# Side-chain replacements in a minibinder against a DUF4142 protein

The target is a DUF4142 domain-containing protein from Burkholderiales, and the sequence used may represent just one domain.

Target sequence: MNRLIATFLLALGLAASPAFAQSDFQRHALTVDMLQKYKAASLDLKKSIKKKDDGGDKDGMTTDELVKELDATPGVKPILAKHGMTSRSYALTTLALFQAGFYLMMESSMDKKKGAELLASYPAETRGNIALLRKNPQLLKGMED

Its binding site combines largely nonpolar helical surfaces with charged loops. The starting design, a 63-residue minibinder, met it with two helices.

Starting sequence: SEKEEVKRILRLMEPILEALRRILEEAERGGGDITEENLIYVKYVYSMLSPFYERFQRRLRRL

The two are predicted to dock like this:
């Protein structure tokens, strides 16, 4: 089946994109405790904050763009603080978690040598995040909502 | 340019989203060789990537 290989090649192109080359989240180390707080904060935000689709004046996905969006949304900062998070730690966790989950999604479809080369190209913190999620895939359950 | 960068991102995301959607549809029907762990990753990534794609589409229309 070549569809997963094609997805991997396109993911490599996406990872090389300047829009995803933000180094801050790649050096953000995740822990189980941090992800548990992140999930609780995400559920609380979903319950407490009505999403507004105003045409997306924040269309990019850099750390700084996410922080600006979170800071500009009434009620978000107090909820994040209740769960021990800042807008910046929430944004960094979002992007770091997405990168690690994306690698793991593709890992079984990559040639082992190519997978190891890609993994070696990441900062140590990103490699650690991938290892954390490989050991604890259940931490991603319930975030897909 | 920003417009060209957004177009490039969208072109990369489209086949990925299509592949993920097919994987999820096959899994829903009980087919496919996907492991439980990989299904968790696919579901999560699809849930995050789909809204990003929509955000980039809206951004492109304004550029």
């Amino acid at each position: 089946m070549n569809r997963l290989i094609a997805t991997f090649l396109l993911a490599l192109g996406l990872a090389a994109s300047p829009a995803f080359a933000q180094s801050d989240f790649q050096r953000h180390a995740l822990t189980v405790d941090m992800l548990q707080k992140y999930k609780a904060a995400s559920l609380d935000l979903k319950k407490s904050i009505k999403k507004k689709d105003d045409g997306g004046d924040k269309d990019g996905m850099t750390t700084d763009e996410l922080v600006k969006e979170l800071d500009a949304t009434p009620g978000v900062k107090p909820i994040l603080a209740k769960h021990g998070m800042t807008s910046r730690s929430y944004a960094l966790t979002t992007l770091a978690l997405f990168q690690a989950g994306f690698y793991l999604m593709m890992e079984s479809s990559m040639d082992k040598k190519k997978g190891a080369e890609l993994l070696a190209s990441y900062p140590a913190e990103t490699r650690g995040n991938i290892a954390l999620l490989r050991k604890n895939p259940q931490l991603l359950k319930g975030m897909e909502d | 340019s920003e417009k060209e960068e957004v177009k490039r991102i969208l072109r990369l995301m489209e086949p990925i989203l299509e592949a993920l959607r097919r994987i999820l549809e096959e899994a829903e029907r009980g087919g496919g060789d996907i492991t439980e762990e990989n299904l968790i990753y696919v579901k999560y990534v699809y849930s995050m990537l789909s809204p990003f794609y929509e955000r980039f589409q809206r951004r492109l229309r304004r550029l």

All structures and binding effects described here were computed, not measured. Each variant was made from and compared with the working design, the best one up to that point.

## p.Tyr44Arg and p.Arg62Leu

Binder Tyr44, in helix 2, lay against target Leu97, Phe98, Leu140 and Met143. Binder Arg62, near that helix's end, formed a salt bridge with target Asp59 and a hydrogen bond to the Gly56 backbone. Under these replacements, predicted affinity fell steeply, and both were dropped. The variant could not be placed reliably. Charge in a nonpolar patch and a missing salt bridge are both plausible, inseparable causes.

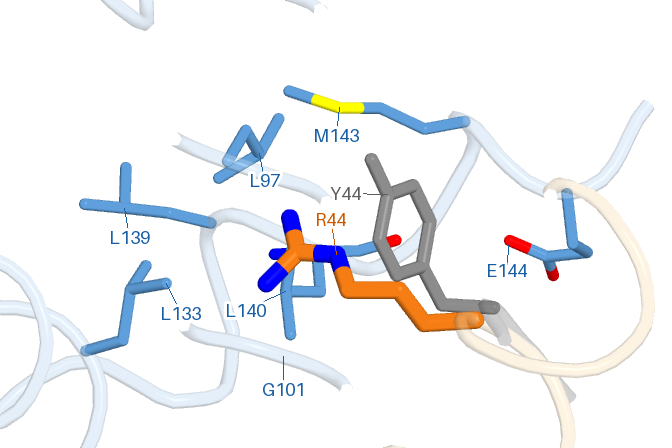
p.Tyr44Arg overlaid on the earlier pose near target Leu97, Leu140 and Met143, with the old side chain gray, the new one orange and target residues blue. Here and below, any dashes link polar atoms that lie close in one sampled model; some don't hold up in repeat predictions, and the text doesn't count them.

## p.Leu49Val

Binder Leu49, midway along helix 2, touched target Phe98. Per the model, valine probably lowered affinity, so leucine stayed. Valine still reached Phe98, but salt bridges to target Glu65 and Asp59 disappeared. A shorter side chain may have supported the interface less well.

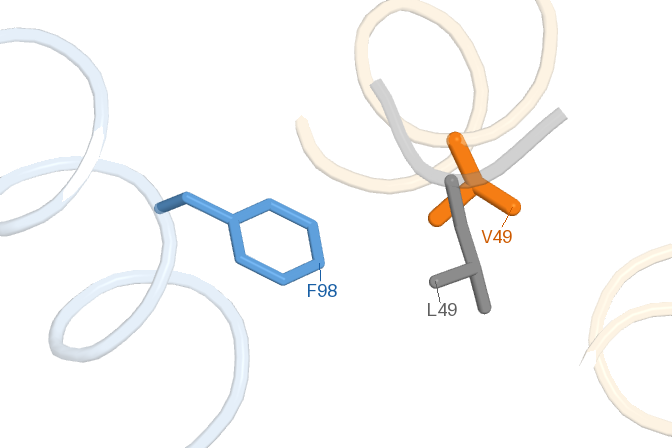
p.Leu49Val beside target Phe98.

## p.Leu49Phe

The same leucine, against target Phe98, next became phenylalanine. This variant was expected to bind on par with the working design and was not adopted. The ring reached target Phe98 and Phe102, while binder Phe52 traded target Met61 for Leu95. Extra nonpolar bulk apparently fitted without net benefit.

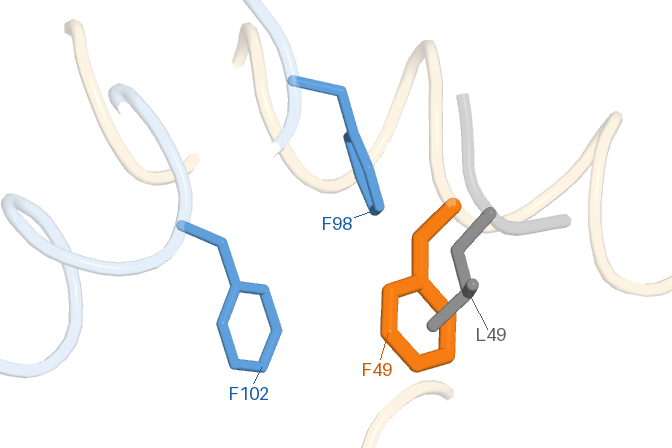
p.Leu49Phe with target Phe98 and Phe102.

## p.Arg8Glu

Binder Arg8, in helix 1, only grazed target Gly13 and Ser17. With glutamate there, predicted binding improved, and the variant became the working design. Glu8 made no lasting contact, but the binder repositioned, bringing its Val45, Leu49 and Arg58 against target Gly101, Phe8 and Asp57, respectively. The benefit was presumably indirect.

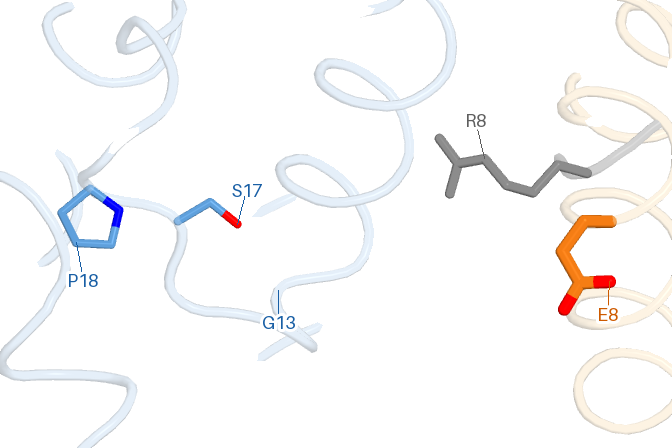
p.Arg8Glu near target Gly13, Ser17 and Pro18.

## p.Glu2Ser and p.Arg58His

Binder Glu2, at the start of helix 1, brushed target Asn2 and Leu4. Binder Arg58, in helix 2, lay along target Gly56 and Asp57, hydrogen-bonding to the Gly56 and Lys58 backbones. Under this pair, computed affinity went down, and neither was kept. Ser2 had no steady partner, and His58 only skimmed target Asp59. Losing arginine's hold on the loop may explain this, though neither replacement was tested alone.

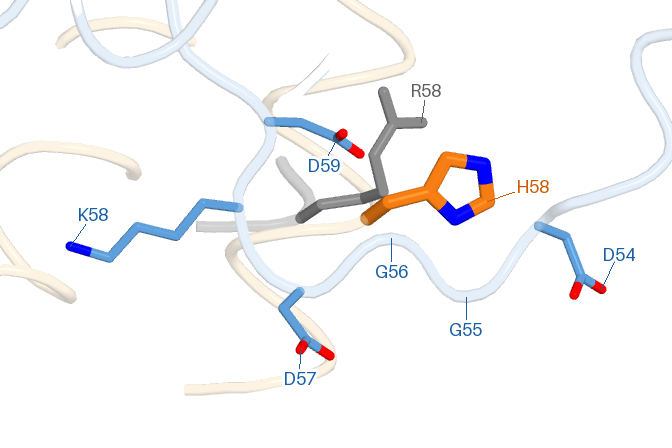
p.Arg58His beside the target loop from Asp54 to Asp59.

## p.Leu49Asn

Binder Leu49 now touched target Phe8 and Phe98. Per the model, asparagine probably lowered affinity sharply, and it was discarded. The binder moved, and Asn49 instead touched target Met105 and hydrogen-bonded to the Gly101 backbone. A small polar group likely could not replace leucine against aromatic rings.

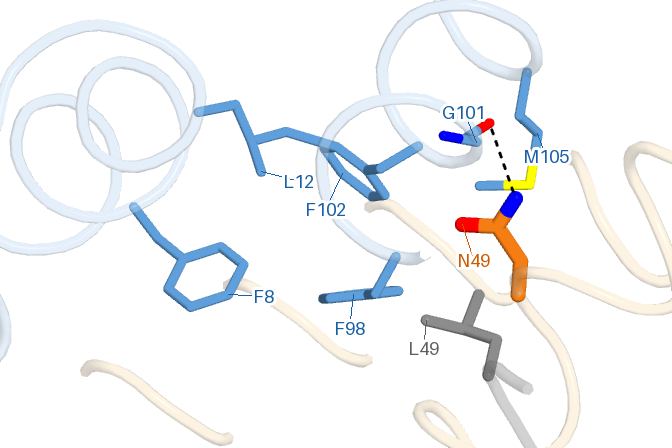
p.Leu49Asn among target Phe8, Phe98, Gly101 and Met105.

## p.Tyr44Phe

Besides its nonpolar contacts, binder Tyr44 now hydrogen-bonded to the backbone of target Phe98. The phenylalanine variant was expected to bind more weakly, so tyrosine remained. Phe44 retained target Leu97, Leu140 and Met143 but lost Phe98 altogether, suggesting that the hydroxyl helped seat the ring.

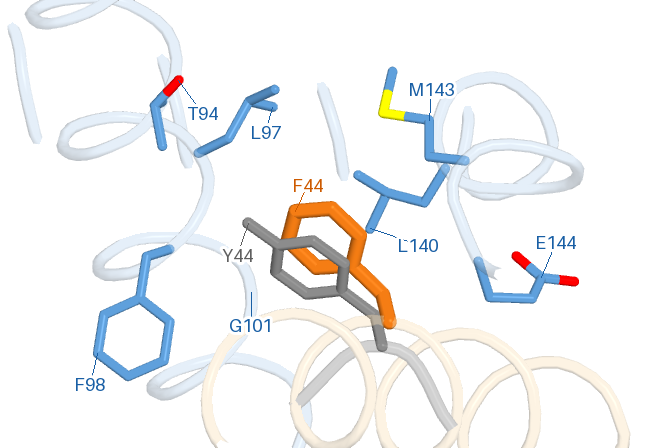
p.Tyr44Phe among target Leu97, Phe98, Leu140 and Met143.

## p.Arg21Lys

Binder Arg21, in helix 1, had no consistent target partner. With lysine there, modelled binding was essentially unaffected, and the working design stood. Lysine found no partner either, as might be expected of a charge-preserving replacement outside the interface.

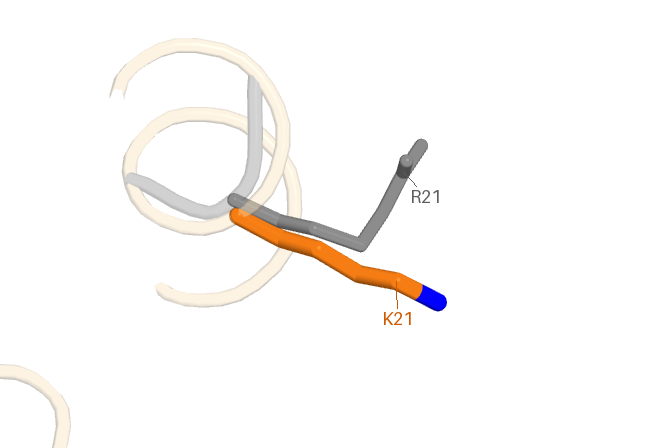
p.Arg21Lys, with no target residue close enough to draw.

## p.Arg62Tyr

Binder Arg62 paired with target Asp59 and now hydrogen-bonded to the Asp57 backbone. Under p.Arg62Tyr, predicted affinity declined, and arginine stayed. The binder settled differently, leaving Tyr62 without a stable contact. A neutral ring presumably offered the acidic loop too little.

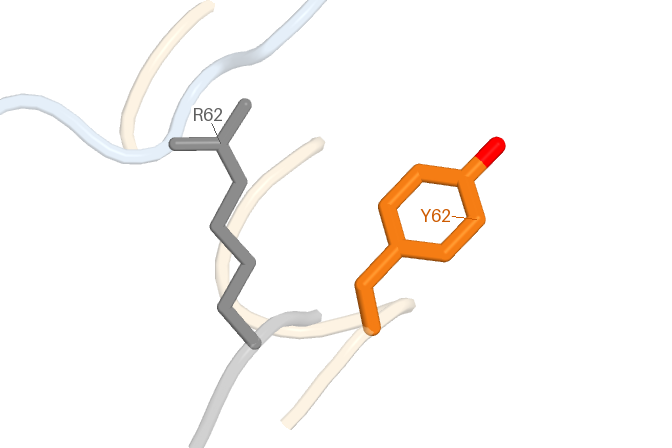
p.Arg62Tyr with the old binder overlaid on the new pose and no target residue close enough to draw.

## p.Arg55Met

Binder Arg55, in helix 2, rested against target Lys58, Asp59 and Met61, hydrogen-bonded to the Gly60 backbone and formed a salt bridge with Glu69. Per the model, methionine probably reduced affinity, and it was set aside. Met55 touched only target Lys58. It has length, but lacks the charge and hydrogen-bond donors that likely mattered here.

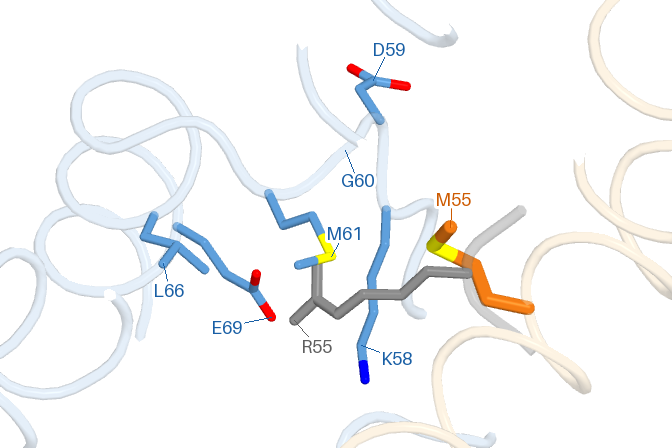
p.Arg55Met near target Lys58, Gly60, Met61 and Glu69.

## p.Arg62Ser

Binder Arg62, the partner of target Asp57 and Asp59, next became serine. This variant was expected to bind less tightly and was not kept. Ser62 made no persistent contact, and binder Arg55 and Arg58 lost some of their loop contacts. Serine probably lacked both reach and charge.

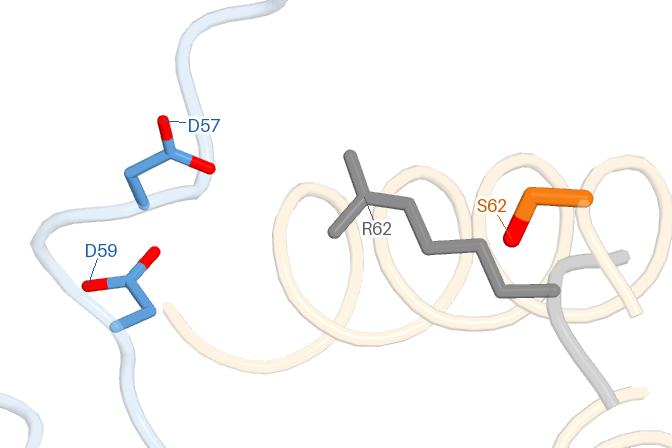
p.Arg62Ser near target Asp57 and Asp59.

## p.Pro51Lys

Binder Pro51, within helix 2, made no regular target contact. With lysine in its place, predicted binding improved, giving a new working design. The binder shifted, Lys51 formed a salt bridge with target Asp145, and binder Ser47 hydrogen-bonded to that residue's backbone. Removing proline, which disrupts helical hydrogen bonding, may also have helped.

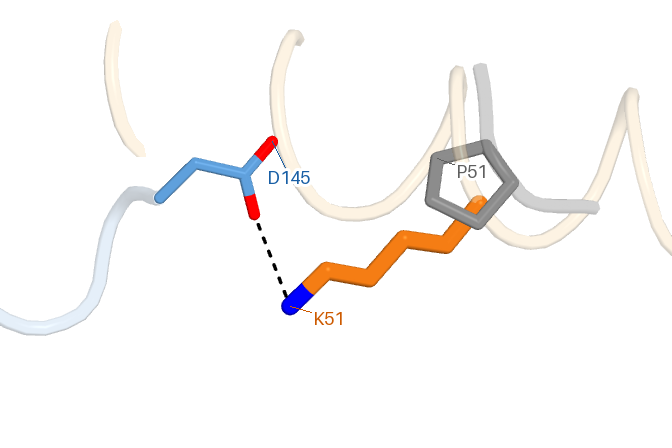
p.Pro51Lys beside target Asp145.

## p.Leu12Ile and p.Met13Ser

Neither Leu12 nor Met13, in binder helix 1, touched the target steadily at this stage. Under the paired replacements, computed affinity went up, and both were carried forward. Ile12 met target Leu14, Ser13 grazed target Phe8, and binder Leu49 regained a contact with Phe8 lost in the preceding variant. Better nonpolar fit is plausible, but neither replacement can be credited alone.

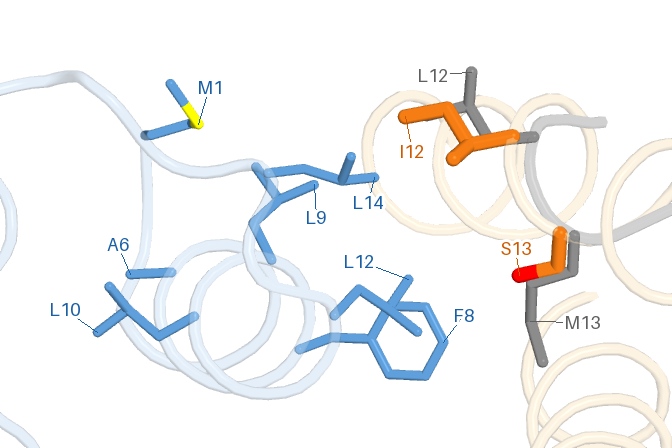
p.Leu12Ile and p.Met13Ser near target Phe8 and Leu14.

## p.Arg62Gln

Binder Arg62 still formed its salt bridge with target Asp59. Per the model, glutamine probably weakened binding, so arginine remained. Gln62 only brushed target Gly56 and Asp57, while binder Arg58 left those residues to pair with Asp59. As with tyrosine and serine, the missing positive charge seems the likeliest cause.

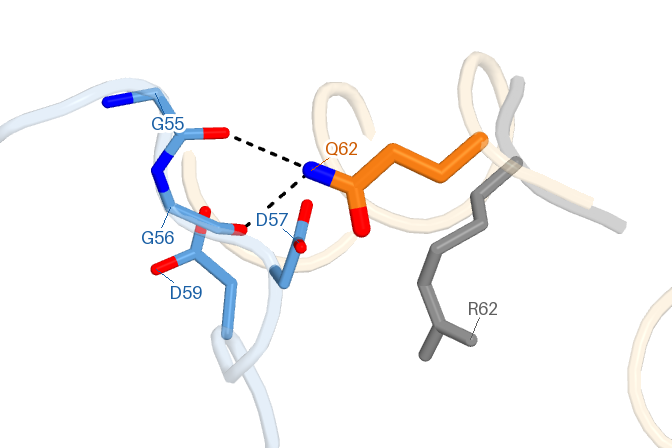
p.Arg62Gln near target Gly56, Asp57 and Asp59.

## p.Phe56Tyr

Binder Phe56, in helix 2, contacted target Phe8 and Met61. The tyrosine variant was expected to bind more weakly and was dropped. Tyr56 kept Met61 but lost Phe8, and binder Arg58 again moved toward target Asp59. The hydroxyl may have suited these nonpolar surroundings poorly.

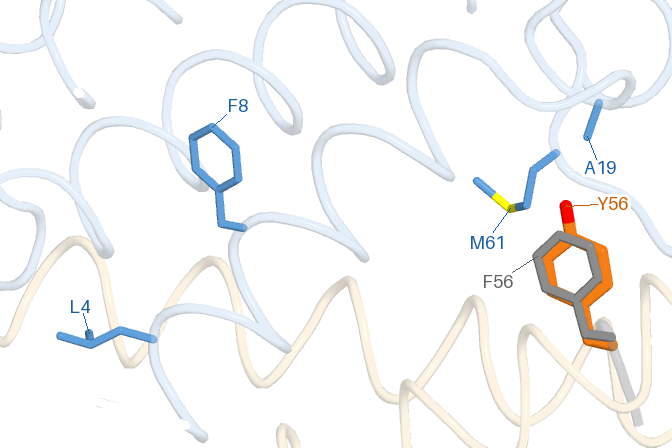
p.Phe56Tyr near target Phe8 and Met61.

## p.Glu5Asp and p.Val45Ile

Binder Glu5, in helix 1, touched target Ile5 and hydrogen-bonded to Asn2. Binder Val45, in helix 2, sat against target Gly101, Phe102 and Met105. With both replaced, modelled binding was about the same, and neither was adopted. Asp5 hydrogen-bonded to target Ser17 instead. Ile45 added target Phe98, but binder Tyr44 lost it, so gains and losses may have cancelled.

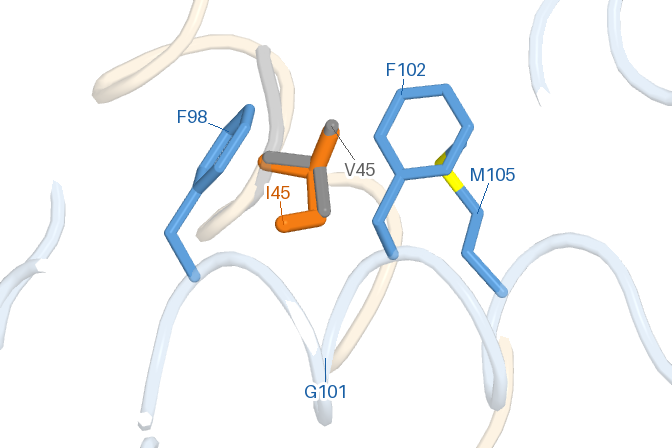
p.Val45Ile among target Phe98, Gly101, Phe102 and Met105.

## The final design

The best design carried p.Arg8Glu, p.Leu12Ile, p.Met13Ser and p.Pro51Lys. It was predicted to bind far better than the starting design, with a confidently modelled interface.

Final sequence: SEKEEVKEILRISEPILEALRRILEEAERGGGDITEENLIYVKYVYSMLSKFYERFQRRLRRL

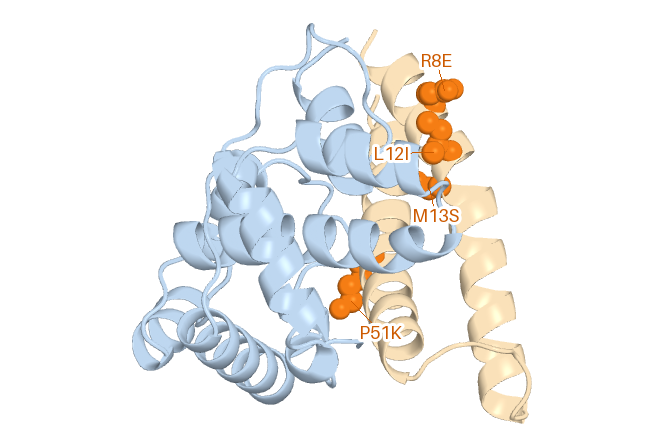
The final complex, with the target pale blue, the binder pale orange and side chains that differ from the start as orange spheres.

## What this target wants

The predictions favor a nonpolar face on binder helix 2, built from Ile40, Tyr41, Tyr44, Val45, Met48, Leu49, Phe52 and Phe56, covering target Phe8, Phe98, Phe102, Met105 and Leu140. Position 44 did best with tyrosine, 56 with phenylalanine, and 49 with leucine or phenylalanine. Binder Ile9, Ile12, Ile16 and Leu20 extended this face on helix 1.

Toward the end of helix 2, they favor arginines facing the target's Gly56 to Met61 loop and nearby Glu65 and Glu69. The evidence was clearest at binder positions 55 and 62; Arg58 was replaced only in a pair, and Arg59 never. Glutamate was preferred to arginine at binder position 8, and lysine to proline at 51, although the Lys51 salt bridge was not among the final design's steady contacts.

The predictions argue against small or polar residues at binder position 49, neutral ones at 55 or 62, removing the hydroxyl at 44 and adding one at 56.